Reading an antibody interface through its mutants

The target is a 2Fe-2S ferredoxin-type domain-containing protein from Chitinophagaceae.

Target sequence: MYQIKVKFEQVGRSPVVLHQVAASQSLLDICLDNGIELQHKCGASCACSTCHLYVVTGMAFLSGITSREEDFIERAENPRPESRLGCQCTLLPGTGELEIMVPDQQQFVQEEEGILL

Starting antibody Fv, with heavy (HC) and light (LC) chains each numbered sequentially: VH: EVQLQESGPSLVKPSQTLSLTCSVTGDSATSLAWSWIRKFPGNKLEYMGYIIASGNTYYHPSLKSRISITRDTSKNQHYLQLSSVTTEDTATYYCANFNMRYWGEGTLVTVSA VL: DIVLTQSPATLSVTPGDSVSLSCRASQSVDDFLHWYQQKSHESPRLLIKYANQLESGIPSRFSGSGSGTDFTLSINSVETEDFGMYFCQQSRQKPWTFGGGTKLEIK

Co-folded model of the target and the binder:
């Protein structure tokens, strides 16, 4: 069972702490199941970078990053060493504490409205 | 498989601008995030900076006034410029992808009068 | 800047020996510590990423351990192709920095 602190790049949005998170789930599924918006245009198939998030601490508790995942991360707008694709990050068996950061989802909102105000 | 190759002059005079090109071949990777690293005599490695998909750059603070990293996606190339060089800039220069999994062969640049 | 101190500076061994190379960070880098090998006249080669994740294509005799400030690269049964320089590198805090290296050489 894991504890996951979810922070947000969006200014003014408070962190969320998820308790008793079971292993064998992806970070994308964990976010969606807990009402945390995370884009995933390719349907979690590792064919895009829209479920991009940052693993601030606890990388060792996640499934290893593959070359395919790294290639898509380097196509994202703002890649960092802590970047992962949420759909590719599976919690390994065990317990621990993770801290993740959800990038600003402004791109989705801008496209929906059609203009910036 | 991605292959990177540095090219440019091997000898640069003090006060001139060092200009290097990194050519990327192999997989049709559309990566837009690239790094430059240099290795000084004596095996000291220095991460110089990167350029990422947005076009934003990061530069090592000691180089910030003298360094420029740019790219041309139509040619699959990215570029390093280092102005006002001194003999202390003598090093082997490497290009790499953002996470430094793929490295170029390196090119020795000597700064000498 | 985060300073990475590698020890020993030089390690002389016979093929078949098992060895450990140390990297100590001046402050926590969490899991953002990576290991590179560089042989004479070659480019650096990534061995271990995120402290303990073996890079694809790297022999299983290489392994990494540690988190925070103390990290170890282990080579189980050194082979002749393993001689060269080994560098640790942190990506937790900019500027990203490398250690001074450990030279692994034949005894």
């Amino acid at each position: 069972m894991y504890q996951i602190k979810v922070k947000f790049e969006q200014v003014g949005r408070s962190p969320v702490v998820l308790h008793q998170v079971a292993a064998s789930q992806s970070l994308l599924d964990i976010c969606l199941d807990n009402g945390i918006e995370l884009q995933h245009k390719c349907g979690a198939s590792c064919a895009c970078s829209t479920c991009h998030l940052y693993v601030v601490t606890g990388m060792a508790f996640l499934s290893g990053i593959t070359s395919r995942e790294e290639d898509f991360i380097e196509r994202a707008e703002n890649p960092r060493p802590e970047s992962r694709l949420g759909c590719q990050c599976t919690l390994l068996p065990g317990t621990g504490e993770l801290e993740i950061m959800v990038p600003d989802q402004q791109q989705f909102v801008q496209e929906e409205e059609g203009i910036l105000l | 498989e991605v292959q990177l190759q540095e090219s440019g002059p091997s000898l640069v005079k003090p006060s001139q601008t060092l200009s290097l090109t990194c050519s990327v071949t192999g997989d049709s990777a559309t990566s837009l995030a690239w790094s430059w690293i240099r290795k000084f005599p004596g095996n000291k490695l220095e991460y110089m900076g990167y350029i990422i998909a947005s076009g934003n750059t990061y530069y090592h603070p000691s180089l910030k006034s003298r360094i420029s990293i740019t790219r041309d996606t139509s040619k699959n190339q990215h570029y390093l410029q280092l102005s006002s060089v001194t003999t202390e800039d003598t090093a082997t220069y490497y290009c790499a992808n953002f996470n430094m999994r793929y490295w170029g062969e390196g090119t020795l640049v000597t700064v000498s009068a | 800047d985060i300073v990475l101190t590698q020890s020993p500076a030089t390690l002389s061994v016979t093929p078949g020996d098992s060895v450990s190379l140390s990297c100590r960070a001046s402050q926590s880098v969490d899991d953002f510590l990576h290991w590179y090998q560089q042989k004479s006249h070659e480019s650096p080669r990534l061995l271990i990423k995120y402290a303990n994740q073996l890079e694809s294509g790297i022999p299983s005799r290489f392994s990494g351990s540690g988190s925070g400030t103390d990290f170890t690269l282990s080579i189980n049964s050194v082979e002749t192709e393993d001689f060269g320089m080994y560098f640790c590198q942190q990506s937790r805090q900019k500027p990203w920095t490398f250690g001074g290296g450990t030279k692994l050489e034949i005894k």

All structures and binding outcomes here are computed predictions, and none has been checked by experiment.

What happens when HC M100→L is made in the starting design, our first parent? The calculation is indifferent, and the parent stays. Although this position lies in CDR-H3, neither methionine nor leucine makes steady contact with the target. One hydrophobic side chain replaces another of similar size, apparently without consequence for the interface.

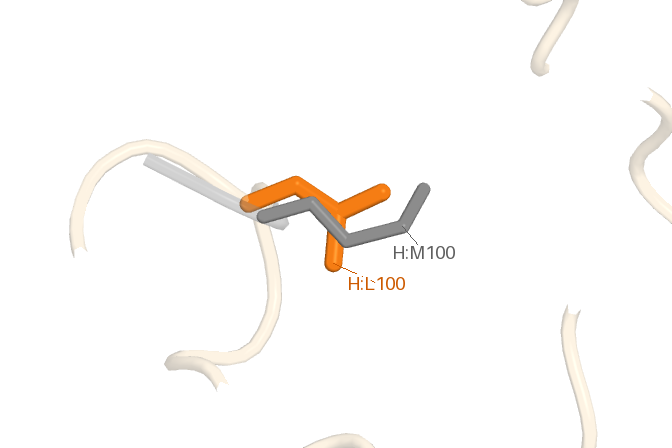
HC M100→L, with no target residue near enough to draw; close-ups show old side chains in gray, new ones in orange and target residues in blue. The close-ups each come from a single predicted structure, whose polar contacts are dashed; the text counts only contacts that most of the models share.

How does the triple swap HC T30→S / LC D31→N / LC S91→L fare? It is predicted to boost binding and becomes the parent. HC T30 hydrogen-bonds to target R75, and LC D31 to the backbone of target M59 and A60, whereas their replacements only graze those residues. HC F98 also loses its packing on target P81. LC L91, in CDR-L3, rests on that proline as serine did, but offers more nonpolar surface. This might outweigh the lost bonds, though no single swap can take the credit.

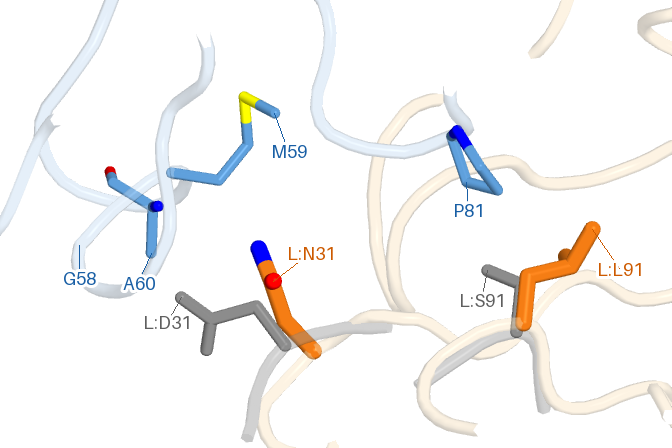
LC D31→N / LC S91→L, with target G58, M59, A60 and P81.

What does LC Y50→H do in CDR-L2? It is predicted to be severely damaging, so the parent is kept. The tyrosine lies against target M59 and I65 and hydrogen-bonds to the backbone of target P81. The mutant cannot be placed reliably on the target. Histidine is shorter and more polar, and probably cannot both cover the hydrophobic pair and reach that backbone.

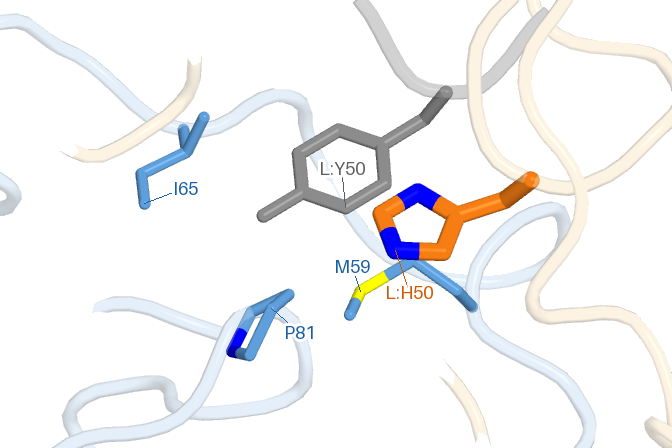
LC Y50→H, with target M59, I65 and P81.

And HC F98→D, in CDR-H3? The calculation strongly disfavors it, and it is dropped. The phenylalanine ring packs against target E74, P79 and R80, while the aspartate mutant has no dependable binding mode. A likely reason is the loss of a broad nonpolar surface, made worse by a negative charge next to target E74.

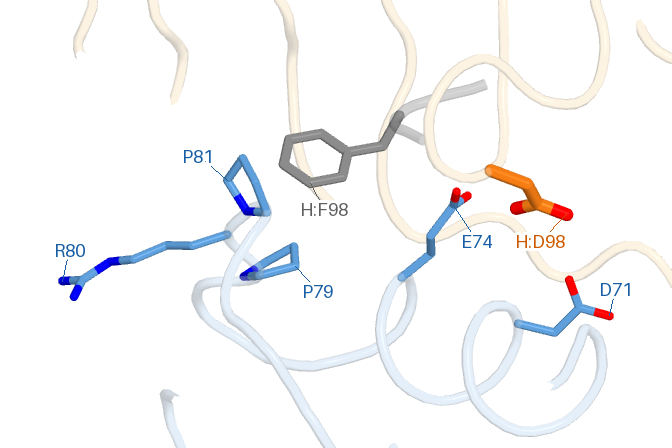
HC F98→D, overlaid on the parent's pose, with target D71, E74, P79, R80 and P81.

What is the effect of LC L91→F? This swap is predicted to destabilize the complex greatly, and leucine stays. Leucine sits against target P81, but with phenylalanine the model cannot settle on a bound arrangement. Both are hydrophobic, so shape is the likelier issue: a larger, rigid ring may not fit beside the proline.

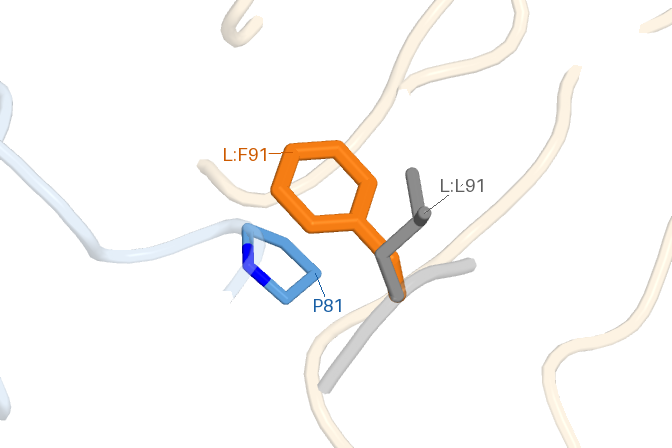
LC L91→F, with target P81.

How about HC L32→Y, in CDR-H1? It is predicted to be advantageous, and this mutant is the new parent. Leucine only brushes target E74. Tyrosine packs against both D71 and E74 on the target helix and hydrogen-bonds to D71. Its ring and hydroxyl seem a better match than leucine for this acidic surface, although this mutant alone cannot show whether either feature is needed.

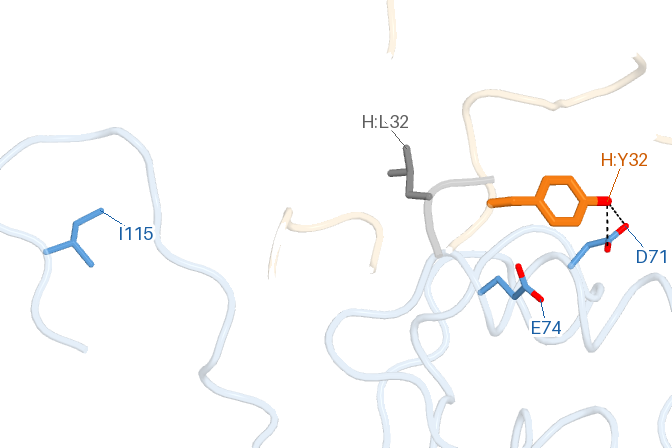
HC L32→Y, with target D71, E74 and I115.

What comes of HC R101→H / LC F32→L / LC K49→E? The combination is predicted to diminish binding sharply and is discarded. In the parent, HC R101 touches target S67 and forms salt bridges with target E70 and D71. The framework residue LC K49 also pairs with E70, and LC F32 covers target M59, P81 and E82. No trustworthy complex emerges for the mutant. Losing positive charge and adding an acid near E70 is a plausible cause, but so is losing the aromatic ring.

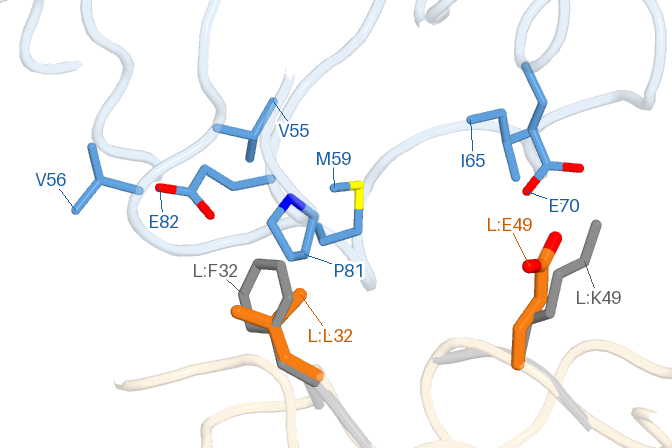
LC F32→L / LC K49→E, overlaid on the parent's pose, with target V55, V56, M59, I65, E70, P81 and E82.

How is HC N97→V / HC N99→R / LC K49→R received? It is heavily disfavored by the calculation, and the parent stands. Both CDR-H3 asparagines pack on target E74 and hydrogen-bond to it, with HC N99 using its backbone as well. The mutant's placement is too uncertain to read contacts from. Valine has no side-chain donor, and the arginines may be too bulky despite their complementary charge. Their separate effects are unknown, but extra positive charge is evidently no guarantee at an acidic patch.

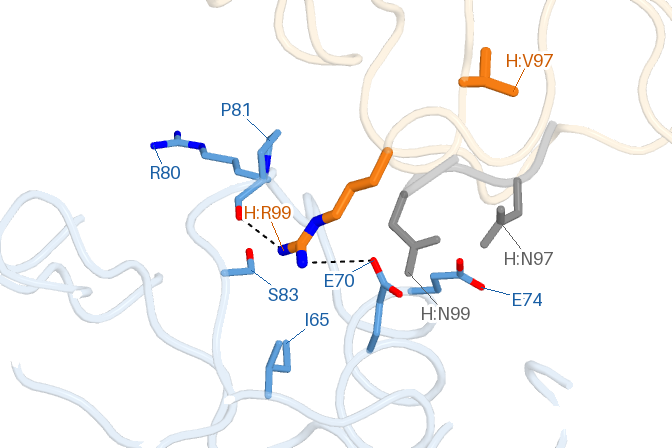
HC N97→V / HC N99→R, with target I65, E70, E74, R80, P81 and S83.

Does HC S31→Q make a difference? It is predicted to be tolerated without gain, so serine is retained. In the parent, this CDR-H1 serine packs on target R75 and hydrogen-bonds to it. The longer glutamine makes only glancing contact with target D71, E74 and R75. The serine's bond therefore appears to contribute little.

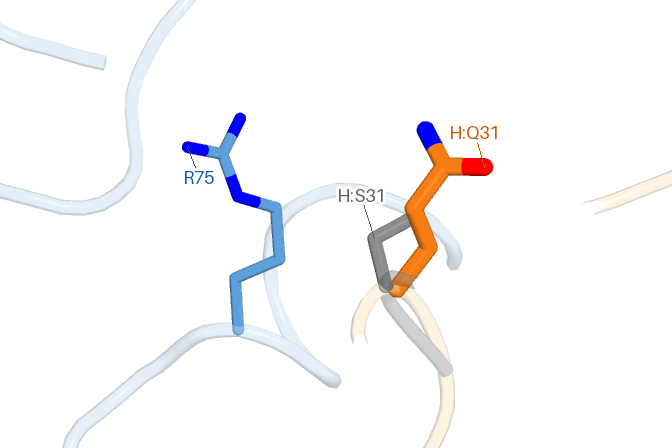
HC S31→Q, with target R75.

What follows from LC F32→R, in CDR-L1? The predicted damage is large, and the swap is rejected. Phenylalanine spreads across target M59, P81 and E82, whereas the arginine mutant yields no credible docked structure. Arginine could in principle pair with E82, but a flexible, charged side chain is probably a poor substitute for a flat ring against methionine and proline.

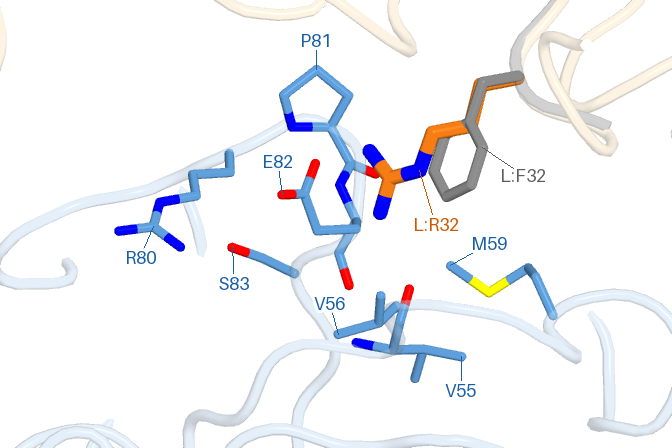
LC F32→R, overlaid on the parent's pose, with target V55, V56, M59, R80, P81, E82 and S83.

Where does HC Y32→T leave the design? Predicted binding is about the same, and the parent keeps its tyrosine. Threonine gives up the packing on target D71 and E74 and the hydrogen bond to D71, but bonds to the backbone of E74 instead. A small polar residue can apparently engage this helix in its own way.

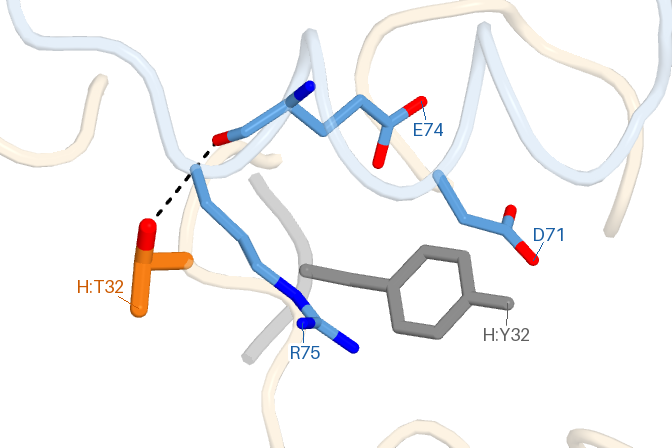
HC Y32→T, with target D71, E74 and R75.

And HC Y32→F at the same position? This too is predicted to be tolerated, and the parent is unchanged. Without the hydroxyl, the bond to target D71 disappears and the ring only skims target E74 and R75. Elsewhere, HC R101 gains packing on target E70, while LC N31 loses it on target M59. Since both threonine and phenylalanine match tyrosine, the D71 bond looks dispensable, and the contacts do not fully explain the earlier gain over leucine.

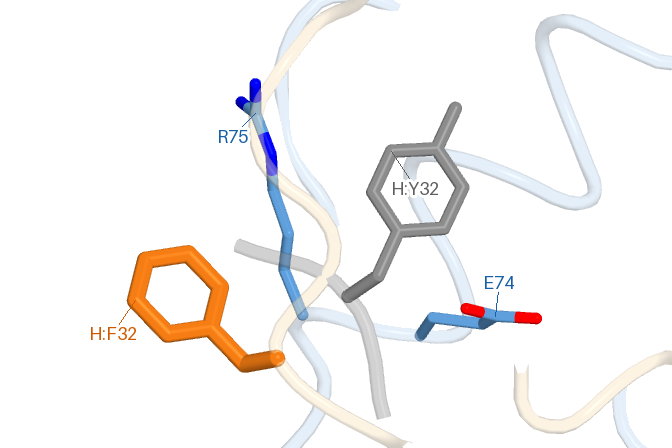
HC Y32→F, with the parent overlaid on the mutant's pose and target E74 and R75 drawn.

What does the calculation make of HC A53→S / HC S54→G / HC R101→L? It disfavors the mutant by a wide margin, so none of the swaps is kept. The CDR-H2 contacts are faint to begin with: serine at HC 53 grazes the target around E74 and R75 much as alanine does, and glycine at HC 54 loses a light touch on target E77. Leucine at HC 101 gives up the contact with target S67 and the salt bridges to E70 and D71. The antibody shifts, and HC N99 loses a hydrogen bond to target E74. The missing arginine is the leading suspect, though it is not tested alone.

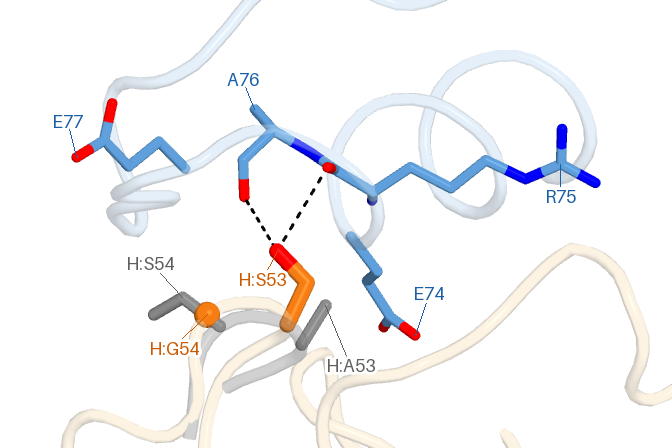
HC A53→S / HC S54→G, with target E74, R75, A76 and E77.

How does HC F98→H compare with the parent? It is predicted to diminish binding drastically and is set aside. As with aspartate, no reliable complex is found to replace the one in which phenylalanine packs on target E74, P79 and R80. Histidine keeps a ring and is usually uncharged, so charge repulsion cannot readily explain both results. The position seems to need phenylalanine's size and nonpolar character.

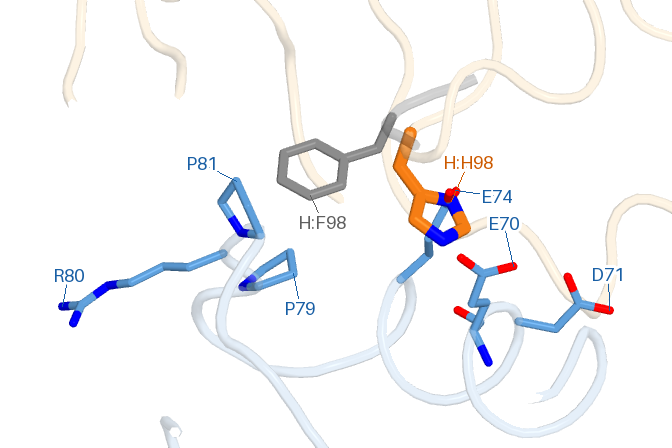
HC F98→H, overlaid on the parent's pose, with target E70, D71, E74, P79, R80 and P81.

What about LC Q53→W, in CDR-L2? It is predicted to stabilize the complex and is carried forward as the parent. Glutamine touches target G64 and hydrogen-bonds to the backbone of target I65. Tryptophan gives up that bond but lies across target M59, S63, G64 and I65. Glycine leaves the loop backbone open to a flat ring, and methionine and isoleucine supply nonpolar surface, so the broader packing probably more than repays the lost bond.

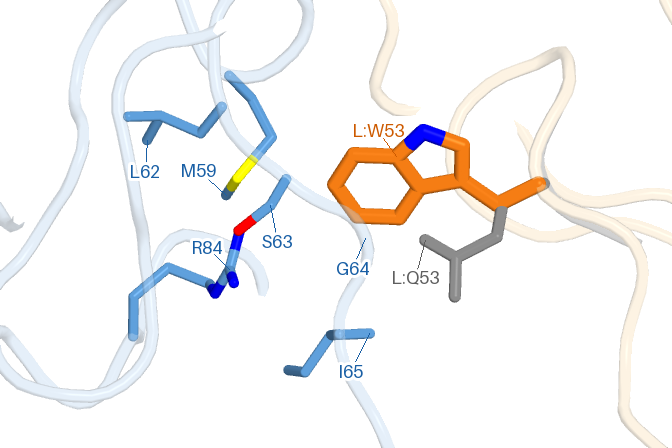
LC Q53→W, with target M59, L62, S63, G64, I65 and R84.

What does LC L91→F do in this new parent? Once again it is predicted to be very damaging, and leucine remains. This time a complex is modelled, with phenylalanine packing on target P81 as leucine does, while HC N99 loses its packing on target E74. These small differences do not account for so large a penalty, but the same result in two backgrounds suggests that the ring fits poorly here.

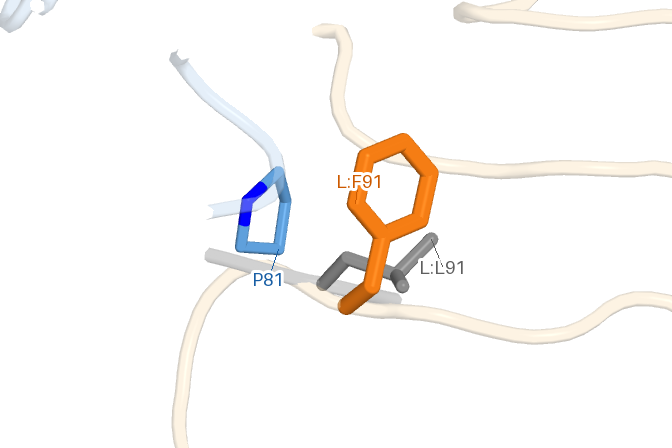
LC L91→F in the parent carrying LC W53, with target P81.

How does HC I52→R / HC N99→H / LC K49→M turn out? It is predicted to destabilize the complex severely, and the parent is retained. In the parent, HC I52 rests on target P79, HC N99 packs on target E70 and E74 and hydrogen-bonds to E74, and LC K49 forms a salt bridge with E70. The mutant's position on the target is unresolved. Putting a charge by the proline, enlarging the asparagine or neutralizing the lysine could each be responsible.

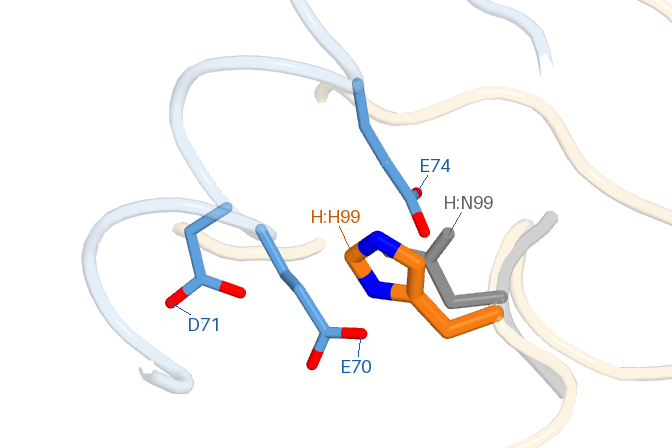
HC N99→H, overlaid on the parent's pose, with target E70, D71 and E74.

What is the result of HC S28→Y, in CDR-H1? The calculation finds little to choose between mutant and parent, so serine stays. Serine hydrogen-bonds to target R75, whereas tyrosine makes no lasting contact, and HC N99 loses its packing on target E74. As at HC 31, a bond to R75 seems expendable.

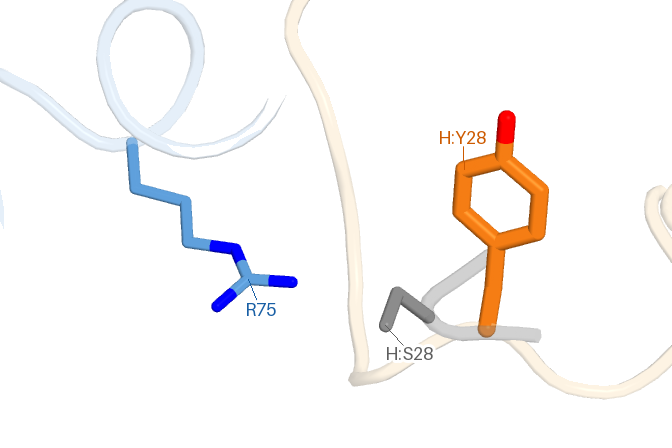
HC S28→Y, with target R75.

The best design overall carries HC T30→S / HC L32→Y / LC D31→N / LC Q53→W / LC S91→L. It is predicted to bind far better than the starting antibody, and its interface is modelled with confidence.

Final sequences: VH: EVQLQESGPSLVKPSQTLSLTCSVTGDSASSYAWSWIRKFPGNKLEYMGYIIASGNTYYHPSLKSRISITRDTSKNQHYLQLSSVTTEDTATYYCANFNMRYWGEGTLVTVSA VL: DIVLTQSPATLSVTPGDSVSLSCRASQSVDNFLHWYQQKSHESPRLLIKYANWLESGIPSRFSGSGSGTDFTLSINSVETEDFGMYFCQQLRQKPWTFGGGTKLEIK

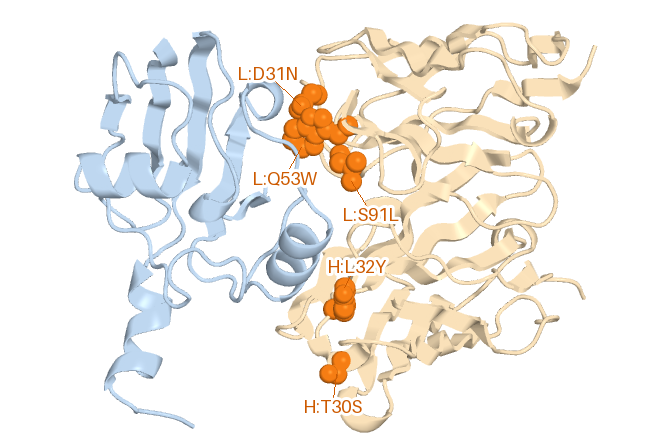
The whole final complex, with the target in pale blue, the antibody in pale orange and side chains that differ from the start as orange spheres.

What does this target want from a binder? The predictions favor large aromatic side chains over its nonpolar surfaces: LC F32 and LC Y50 around target M59 and P81, LC W53 along the target's S63 to I65 loop, and HC F98 against target E74, P79 and R80. At LC 91, facing target P81, they prefer leucine to phenylalanine.

At the target's acidic helix, the predictions favor keeping HC R101 and LC K49 as positive partners for E70, with the arginine also reaching D71, and HC N97 and HC N99 as compact hydrogen-bond donors to E74. This advice is less certain, because those residues change only in combinations. There is more freedom at HC 32, where tyrosine, threonine and phenylalanine do about equally well, and at HC 28, 31 and 100.

The predictions argue against putting smaller polar or charged residues in place of HC F98 or LC Y50, arginine in place of LC F32, or extra bulk at LC 91, and against stripping positive charge from around target E70. They also give little reason to protect a hydrogen bond at the interface's edge when well-fitted packing can take its place.